# Recognition of an Mrr-domain protein by a nanobody

The target is a type IV restriction endonuclease Mrr domain-containing protein from Thermofilum sp., possibly represented here by a single domain.

Target sequence: MVADLSPLYAVKATLEKSGFKVLENPTIRGLSGFEHGFDFVAIKEGRRIAISIKRAEPLPIALELAKALDVEDEVIIAVYGTLPFGLQAPGNKGRVKLVEFLEASELEEKLLDALA

Starting nanobody sequence: QVQLVETGGGLVQTGGSLRLSCKASGRTFSSLEAGWFRQAPGKERDFVAKITKSGRFPTYADSVKGRFTISRDNASNMVYLLMNNLKPEDTAVYYCAAGPSVISIGSSYESLVYWGQGTQVTVSS

The predicted pose of the binder on its target:
Amino acid sequence: MVADLSPLYAVKATLEKSGFKVLENPTIRGLSGFEHGFDFVAIKEGRRIAISIKRAEPLPIALELAKALDVEDEVIIAVYGTLPFGLQAPGNKGRVKLVEFLEASELEEKLLDALA
Amino acid sequence: QVQLVETGGGLVQTGGSLRLSCKASGRTFSSLEAGWFRQAPGKERDFVAKITKSGRFPTYADSVKGRFTISRDNASNMVYLLMNNLKPEDTAVYYCAAGPSVISIGSSYESLVYWGQGTQVTVSS
Repeated sequence: MVADLSPLYAVKATLEKSGFKVLENPTIRGLSGFEHGFDFVAIKEGRRIAISIKRAEPLPIALELAKALDVEDEVIIAVYGTLPFGLQAPGNKGRVKLVEFLEASELEEKLLDALA
Repeated sequence: QVQLVETGGGLVQTGGSLRLSCKASGRTFSSLEAGWFRQAPGKERDFVAKITKSGRFPTYADSVKGRFTISRDNASNMVYLLMNNLKPEDTAVYYCAAGPSVISIGSSYESLVYWGQGTQVTVSS
């Protein structure tokens, strides 16, 4: 068996192995009233987490952070590349988390850290 | 807090090999990612390699892929960089770094990255 190296497959597989029910390409209505798309929503024992995969570029990251701040859900953003140091946004007790990756193979370990 | 000390730098000929070591002190090192960065004179600090906290997943800058190998030993609080087939452009001060694998928004993550003092690597023609 050869594992799919795509980031989407790695994220989904990790969430399912962790016991989450995974919804693909969901939308979540934000506090603003706008509908926001995510790559996944993961649900387990009353916990609901929105997950997106983005490139490490200033504009995509800023837009995704704005989406994350507009929903009440936990949000994990898996970022392909290296983010500049000094990213700051109003936080709410770790509700919004980022993990950086350069290879899809590292996502299992990093997502498990973020889910904890 | 974590303190990082690099050793193993020195002068080596083109095509040679060198192994850098980074010893960490502090109880939380095994919960952090670790990596190596380098800075040549007059240049910005560049990413070289990093490795997840478990040691299972190394990643590399394109310029060193296939030549350099990062590893870690959490039992001894060590991180290593094996550098093979060295080239003059690898000449730099090499820094060990450690930090969290998960960035929680609303915190200053810059204060959570620990850096060593650096070790000089010089590759002669």

The site combines a strand running from Val96 to Phe101, neighboring loops, and a helix bearing Glu106, Glu109, Lys110 and Asp113. The nanobody's CDR2 faces the helix, while its CDR3 pairs with the strand. Numbering is sequential along each chain and follows no antibody scheme.

All structures and binding effects described here are computed, and only experiment could confirm them. Each round changes the reference, the best design so far, which is initially the starting nanobody.

## Round 1

Ile105→Pro is predicted to be deleterious. The CDR3 isoleucine packs against target Ala89, Val96 and Leu98 and forms a backbone hydrogen bond with Val96; the variant has no reliable pose. Proline lacks an amide hydrogen and restricts the backbone, which may be costly in this sequence context.

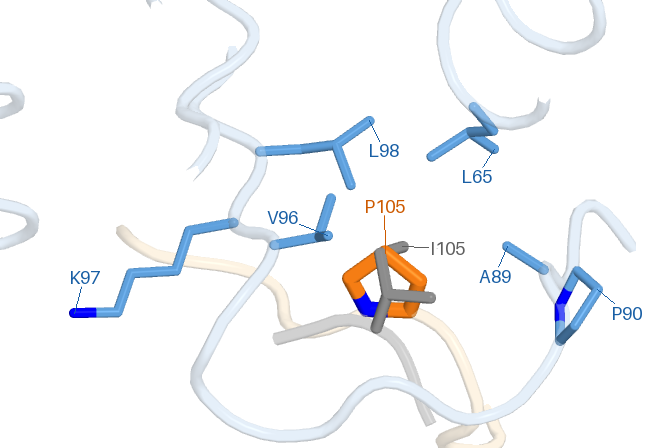
Ile105→Pro near target Ala89, Val96 and Leu98, with the old side chain gray, the new one orange and target residues blue. These views use one predicted model apiece and draw its polar contacts as dashes; some don't hold up in repeat predictions, and the text doesn't count them.

## Round 2

Thr52→Arg/Arg56→Lys/Ser107→Gly is strongly disfavored by the calculation. In CDR2, Thr52 hydrogen-bonds to target Glu109 and Arg56 grazes it, while CDR3 Ser107 makes no lasting contact. The variant cannot be placed with confidence. Losing the compact threonine may contribute, but its effect is not isolated.

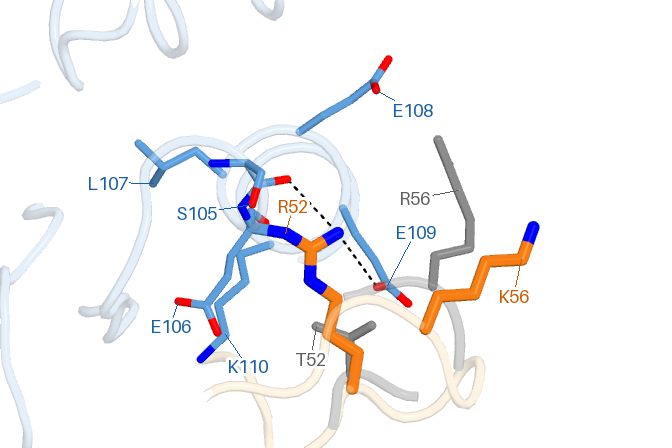
Thr52→Arg and Arg56→Lys beside target Glu106, Glu109 and Lys110.

## Round 3

Lys53→His is expected to reduce affinity sharply. The CDR2 lysine forms a salt bridge with target Asp113 and a backbone hydrogen bond to Glu109. Histidine, which yields no dependable pose, is shorter and mostly uncharged, suggesting that this position needs a positive charge with long reach.

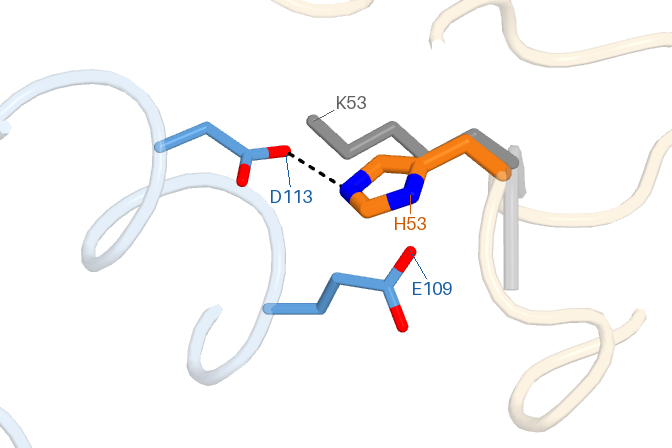
Lys53→His with target Glu109 and Asp113.

## Round 4

The calculation disfavors Ser54→Leu/Phe57→Tyr/Glu110→Ser. In CDR2, Ser54 hydrogen-bonds to target Glu109 through both backbone and side chain, and Phe57 rests on the helix; the binder's Glu110 has no steady partner. The variant's placement is uncertain. Leucine cannot replace the serine hydroxyl, one possible cause of the decline.

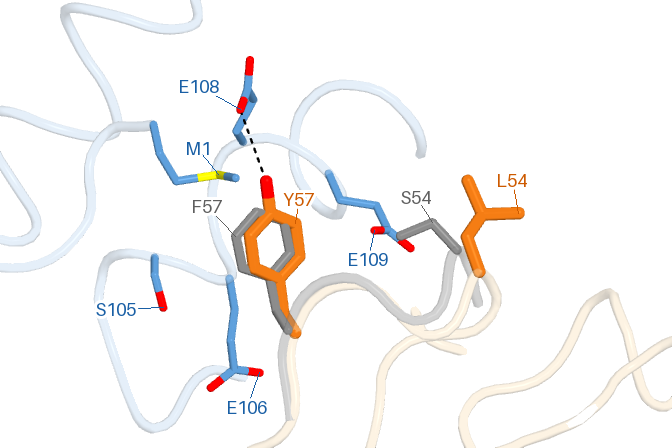
Ser54→Leu and Phe57→Tyr near target Ser105, Glu106 and Glu109.

## Round 5

Phe57→Tyr/Ser104→Gly/Gly106→Leu is predicted to be highly deleterious. Phe57 covers target Ser105, Glu106 and Glu109, whereas the two CDR3 residues only brush the strand and adjoining loop. No convincing pose emerges. Tyrosine at 57 is shared with round 4, but neither round tests it alone.

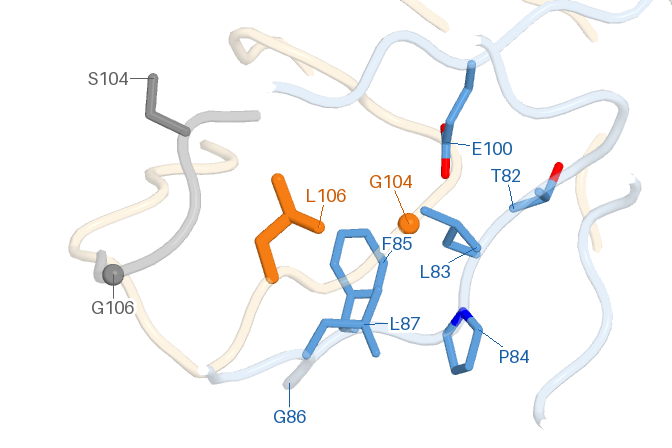
Ser104→Gly and Gly106→Leu, laid onto the reference pose, with target Leu83, Phe85 and Leu87.

## Round 6

Thr59→Arg/Val102→Tyr/Ile105→Pro is expected to enhance affinity greatly, and becomes the reference. Where CDR2 Thr59 only packs on target Leu102, arginine also forms a salt bridge with Glu106 and hydrogen bonds to Thr82 and the Gly81 backbone, despite lying near Lys110. The binder's Tyr102 retains valine's packing on target Lys97, Asp113 and Ala114, though not Val99. Pro105 gives up the backbone bond to target Val96 but extends its hydrophobic contacts to Leu65.

Elsewhere, binder Glu33 loses its salt bridge to target Lys110, and Thr52 its hydrogen bond to Glu109. Arginine's polar network is a plausible source of the gain, although no change is isolated. The proline disfavored in round 1 is evidently accommodated in this company.

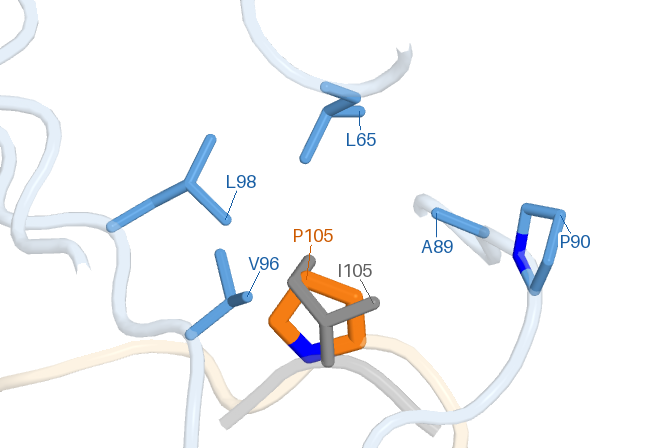
Ile105→Pro among target Leu65, Ala89, Val96 and Leu98.

## Round 7

Pro100→Gly/Tyr102→Phe is disfavored by the calculation. Glycine gains a backbone hydrogen bond with target Gln88, where proline had no stable contact, and phenylalanine keeps tyrosine's packing while adding Val99. However, binder Ser54 loses its backbone bond to target Glu109. That loss, or a more flexible CDR3, may outweigh the additions.

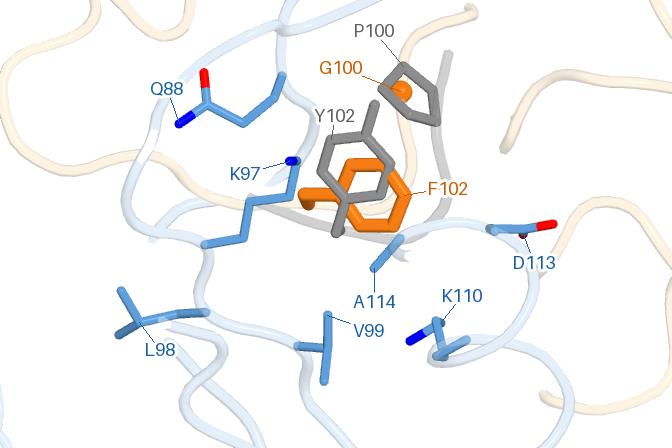
Pro100→Gly and Tyr102→Phe with target Gln88, Lys97, Val99 and Asp113.

## Round 8

Thr52→Arg/Ser101→Gln/Ile103→Glu is expected to reduce affinity substantially. Arg52 forms salt bridges with target Glu109 and Asp113 but approaches the like-charged Lys110. In CDR3, Gln101 loses serine's hydrogen bond to Asp113. Glu103 keeps its backbone pairing with target Leu98 but trades packing on Leu83 and Glu100 for Val99 and Ala114. The pose shifts, so the new salt bridges seem to come at the expense of the established fit.

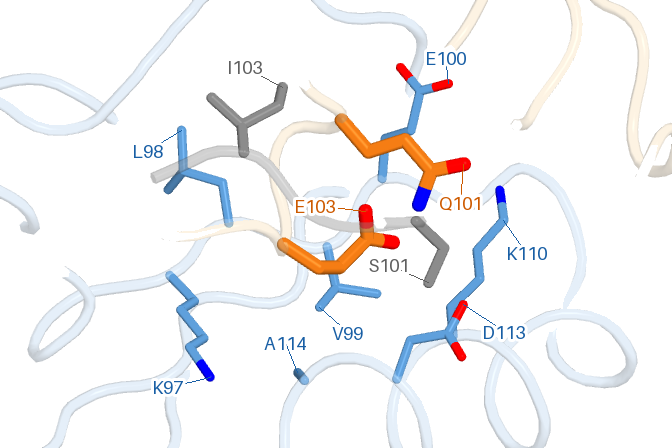
Ser101→Gln and Ile103→Glu near target Leu98, Glu100 and Asp113.

## Round 9

Gly106→Ser is predicted to be neutral, and the reference keeps glycine. This CDR3 glycine forms a backbone hydrogen bond with target Ala89, whereas serine only skims that loop. New contacts elsewhere, including a salt bridge from binder Arg59 to target Glu100, may compensate.

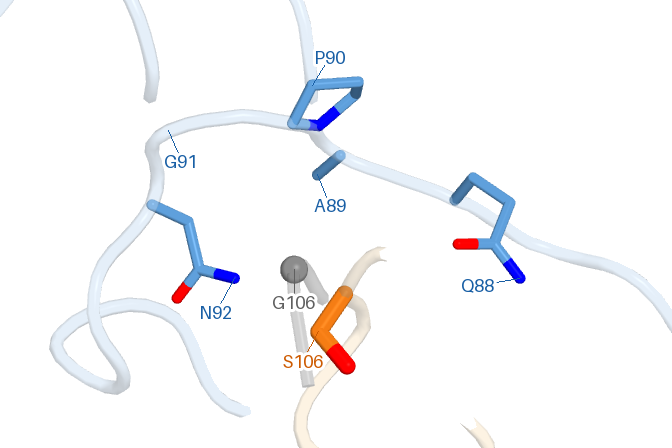
Gly106→Ser beside the target loop from Gln88 to Asn92.

## Round 10

The calculation strongly disfavors Arg56→Leu/Arg59→Lys/Ile103→Leu, and finds no reliable pose. Leu56 removes the reference's salt bridge to target Glu109. Lys59 keeps the charge but lacks the guanidinium group suited to bridging target Gly81, Thr82 and Glu106. Leu103 alters the branching of a residue paired with the target strand. Any of these could contribute.

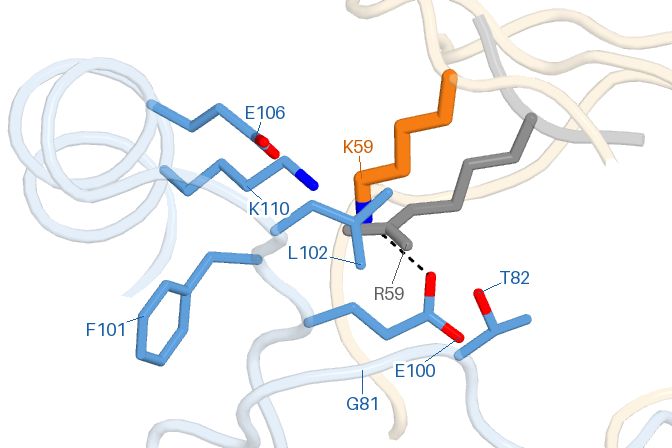
Arg59→Lys with target Gly81, Thr82, Glu106 and Lys110.

## Round 11

Gly106→Leu is predicted to be severely deleterious. Leucine packs on target Leu69 and Val96, but the backbone bond to Ala89 disappears and the pose moves, pulling binder Phe37 and Tyr109 off target Phe85. Since serine is tolerated, the likely problem is bulk.

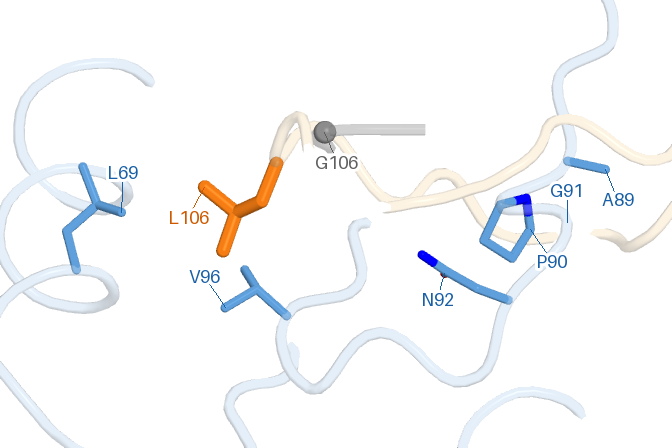
Gly106→Leu near target Leu69, Ala89 and Val96.

## Round 12

Lys50→Asn/Thr52→Asn/Ser101→Asp is expected to reduce affinity markedly. In the reference, Lys50 forms a salt bridge with target Glu100, Thr52 lightly contacts the helix, and Ser101 hydrogen-bonds to Asp113. The variant has no dependable pose. Removing a positive charge and adding a negative one probably suits this acidic surface poorly.

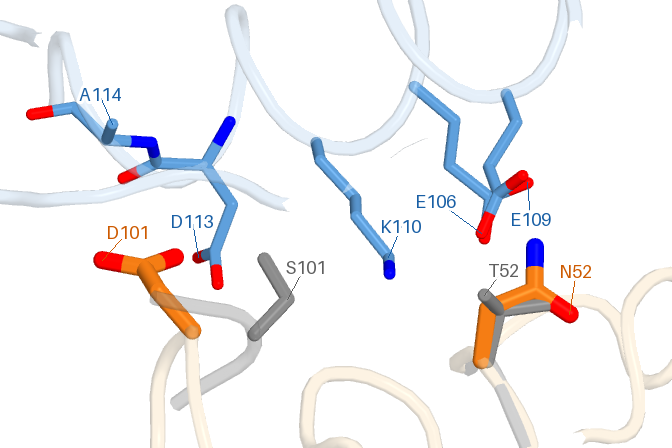
Thr52→Asn and Ser101→Asp, laid onto the reference pose, with target Glu109, Lys110 and Asp113.

## Round 13

Pro105→Val/Tyr109→Arg is predicted to be neutral and is not retained. Valine restores the backbone hydrogen bond with target Val96 but loses packing on Leu65, Ala89 and Leu98. Arginine abandons tyrosine's contact with target Phe85. The restored bond, with new salt bridges from binder Glu33 and Arg59, may balance the lost packing.

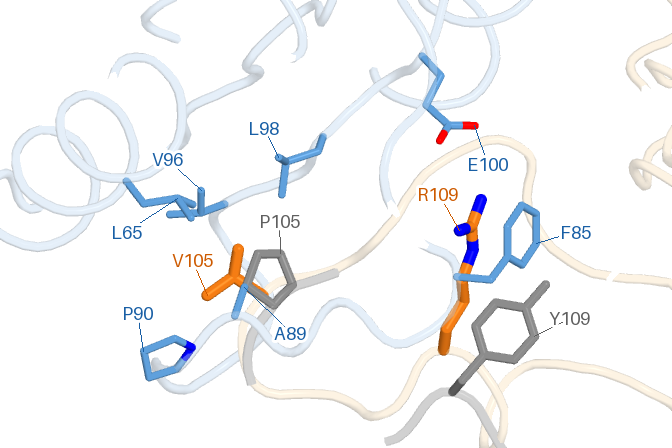
Pro105→Val and Tyr109→Arg with target Phe85, Val96 and Leu98.

## Round 14

Ser104→Leu/Ser107→Gln is favored by the calculation and becomes the reference. Both CDR3 serines make only glancing contact. Leucine now packs on target Gly94 and Lys97, and glutamine hydrogen-bonds to the Asn92 backbone. Binder Pro105 also bonds to Asn92, and Gly106 switches its backbone partner from Ala89 to Leu87. The longer side chains appear to seat CDR3 better, although Arg59 loses its bond to target Gly81 and Phe37 leaves Phe85.

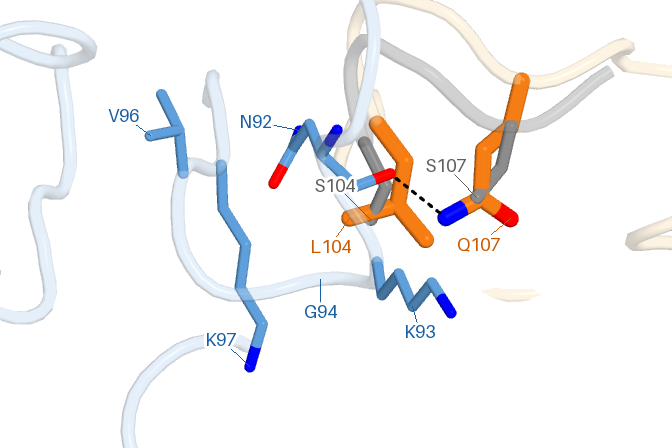
Ser104→Leu and Ser107→Gln near target Asn92, Gly94 and Lys97.

## Round 15

Phe57→Met is strongly disfavored by the calculation. The CDR2 ring lies against target Glu103, Ser105 and Glu106, and with methionine the pose becomes uncertain. Hydrophobicity alone seems insufficient; a flat, rigid side chain probably fits this end of the helix better.

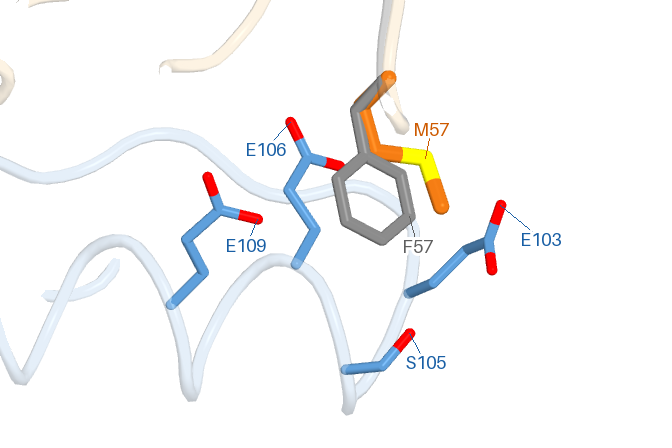
Phe57→Met, laid onto the reference pose, with target Glu103, Ser105 and Glu106.

## Round 16

A large reduction in affinity is expected for Arg56→Pro/Ser101→Ala/Tyr102→Asn. Arg56 is only marginally engaged in this reference, but Ser101 hydrogen-bonds to target Asp113 and Tyr102 packs on Lys97, Asp113 and Ala114. No trustworthy pose results. The missing hydroxyl, the missing ring and a constrained CDR2 backbone are all possible causes.

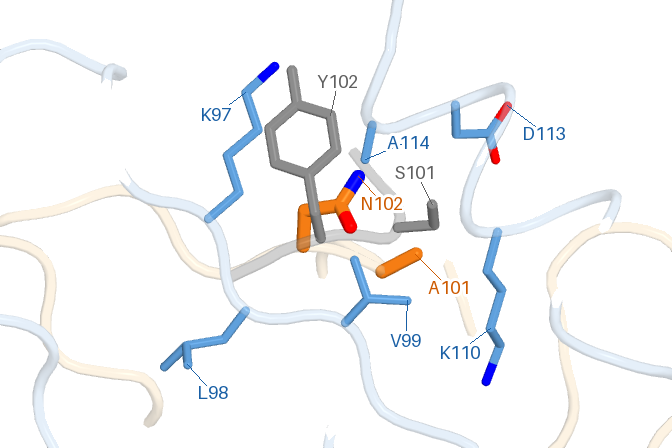
Ser101→Ala and Tyr102→Asn near target Lys97, Asp113 and Ala114.

## Round 17

Gly99→Arg is predicted to be highly deleterious. The CDR3 glycine has no persistent contact, and arginine gains a salt bridge with target Glu100. Yet binder Lys53 loses its backbone bond and packing with target Glu109. A large residue at the base of CDR3 may disturb the fit of neighboring CDR2.

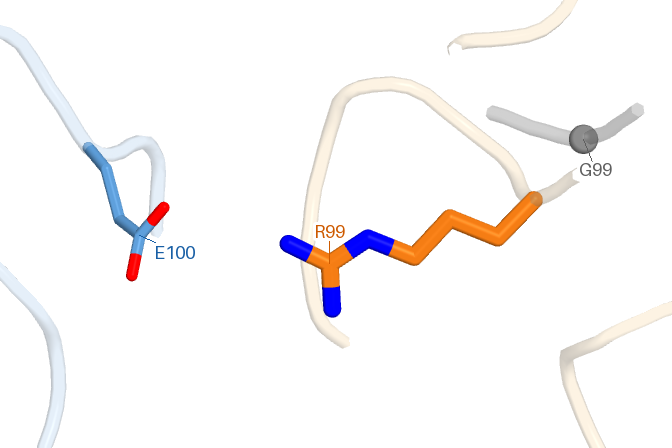
Gly99→Arg with target Glu100.

## Round 18

Lys53→Arg is predicted to be beneficial and is carried forward. Arginine preserves the backbone bond to target Glu109, the salt bridge with Asp113 and the packing on both, so the contacts alone do not explain the gain. Together with round 3, the result is consistent with a preference for a long, positively charged side chain.

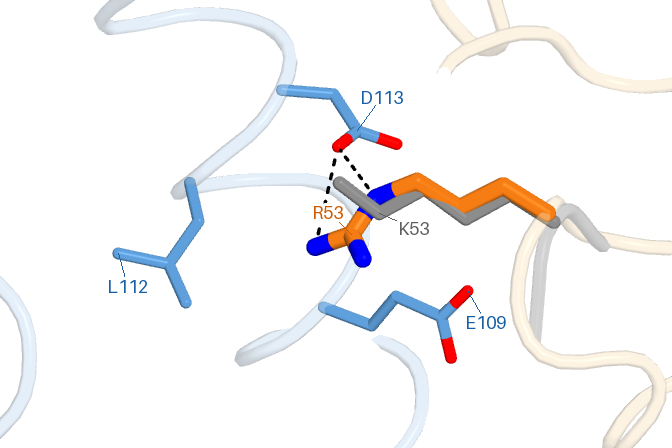
Lys53→Arg with target Glu109, Leu112 and Asp113.

## The final design

The best design carries Lys53→Arg/Thr59→Arg/Val102→Tyr/Ser104→Leu/Ile105→Pro/Ser107→Gln. Its interface is modelled with confidence, and it is expected to bind far more strongly than the starting nanobody.

Final sequence: QVQLVETGGGLVQTGGSLRLSCKASGRTFSSLEAGWFRQAPGKERDFVAKITRSGRFPRYADSVKGRFTISRDNASNMVYLLMNNLKPEDTAVYYCAAGPSYILPGQSYESLVYWGQGTQVTVSS

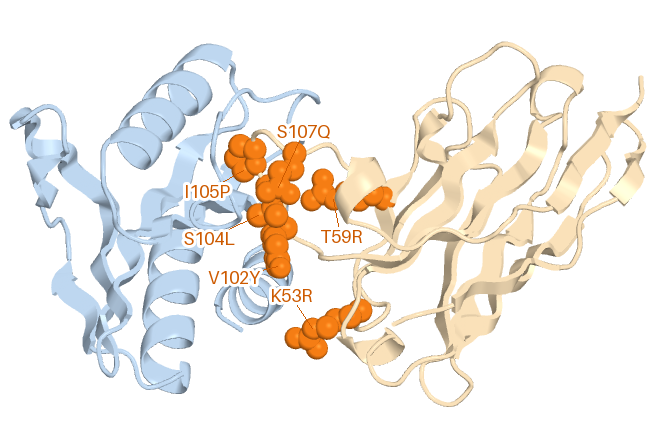
The final complex, with the target pale blue, the binder pale orange and side chains that differ from the start as orange spheres.

## What the target asks of a binder

Against the target's acidic surface, the predictions favor well-placed positive charges: binder Arg53 at Asp113, Arg59 at Glu106, Lys50 at Glu100 and Arg56 at Glu109. Small hydroxyl-bearing residues complete the network, with binder Thr52 and Ser54 bonding to Glu109 and Ser101 to Asp113. Phenylalanine at binder position 57 covers the start of the helix.

Along the strand, they favor a CDR3 that combines backbone pairing with close packing. Binder Ile103 pairs with target Leu98, Tyr102 and Leu104 pack on Lys97, Pro105 sits against Leu65, Leu87, Val96 and Leu98, and Gln107 reaches the Asn92 backbone. Most of these preferences are inferred from combined changes, and the proline depends on its context.

The predictions disfavor histidine at binder position 53, methionine at 57, arginine at 99 and leucine at 106, and both glycines are probably best kept small. They also argue against adding a salt bridge or hydrophobic contact when it displaces existing hydrogen bonds to the target's helix or loop.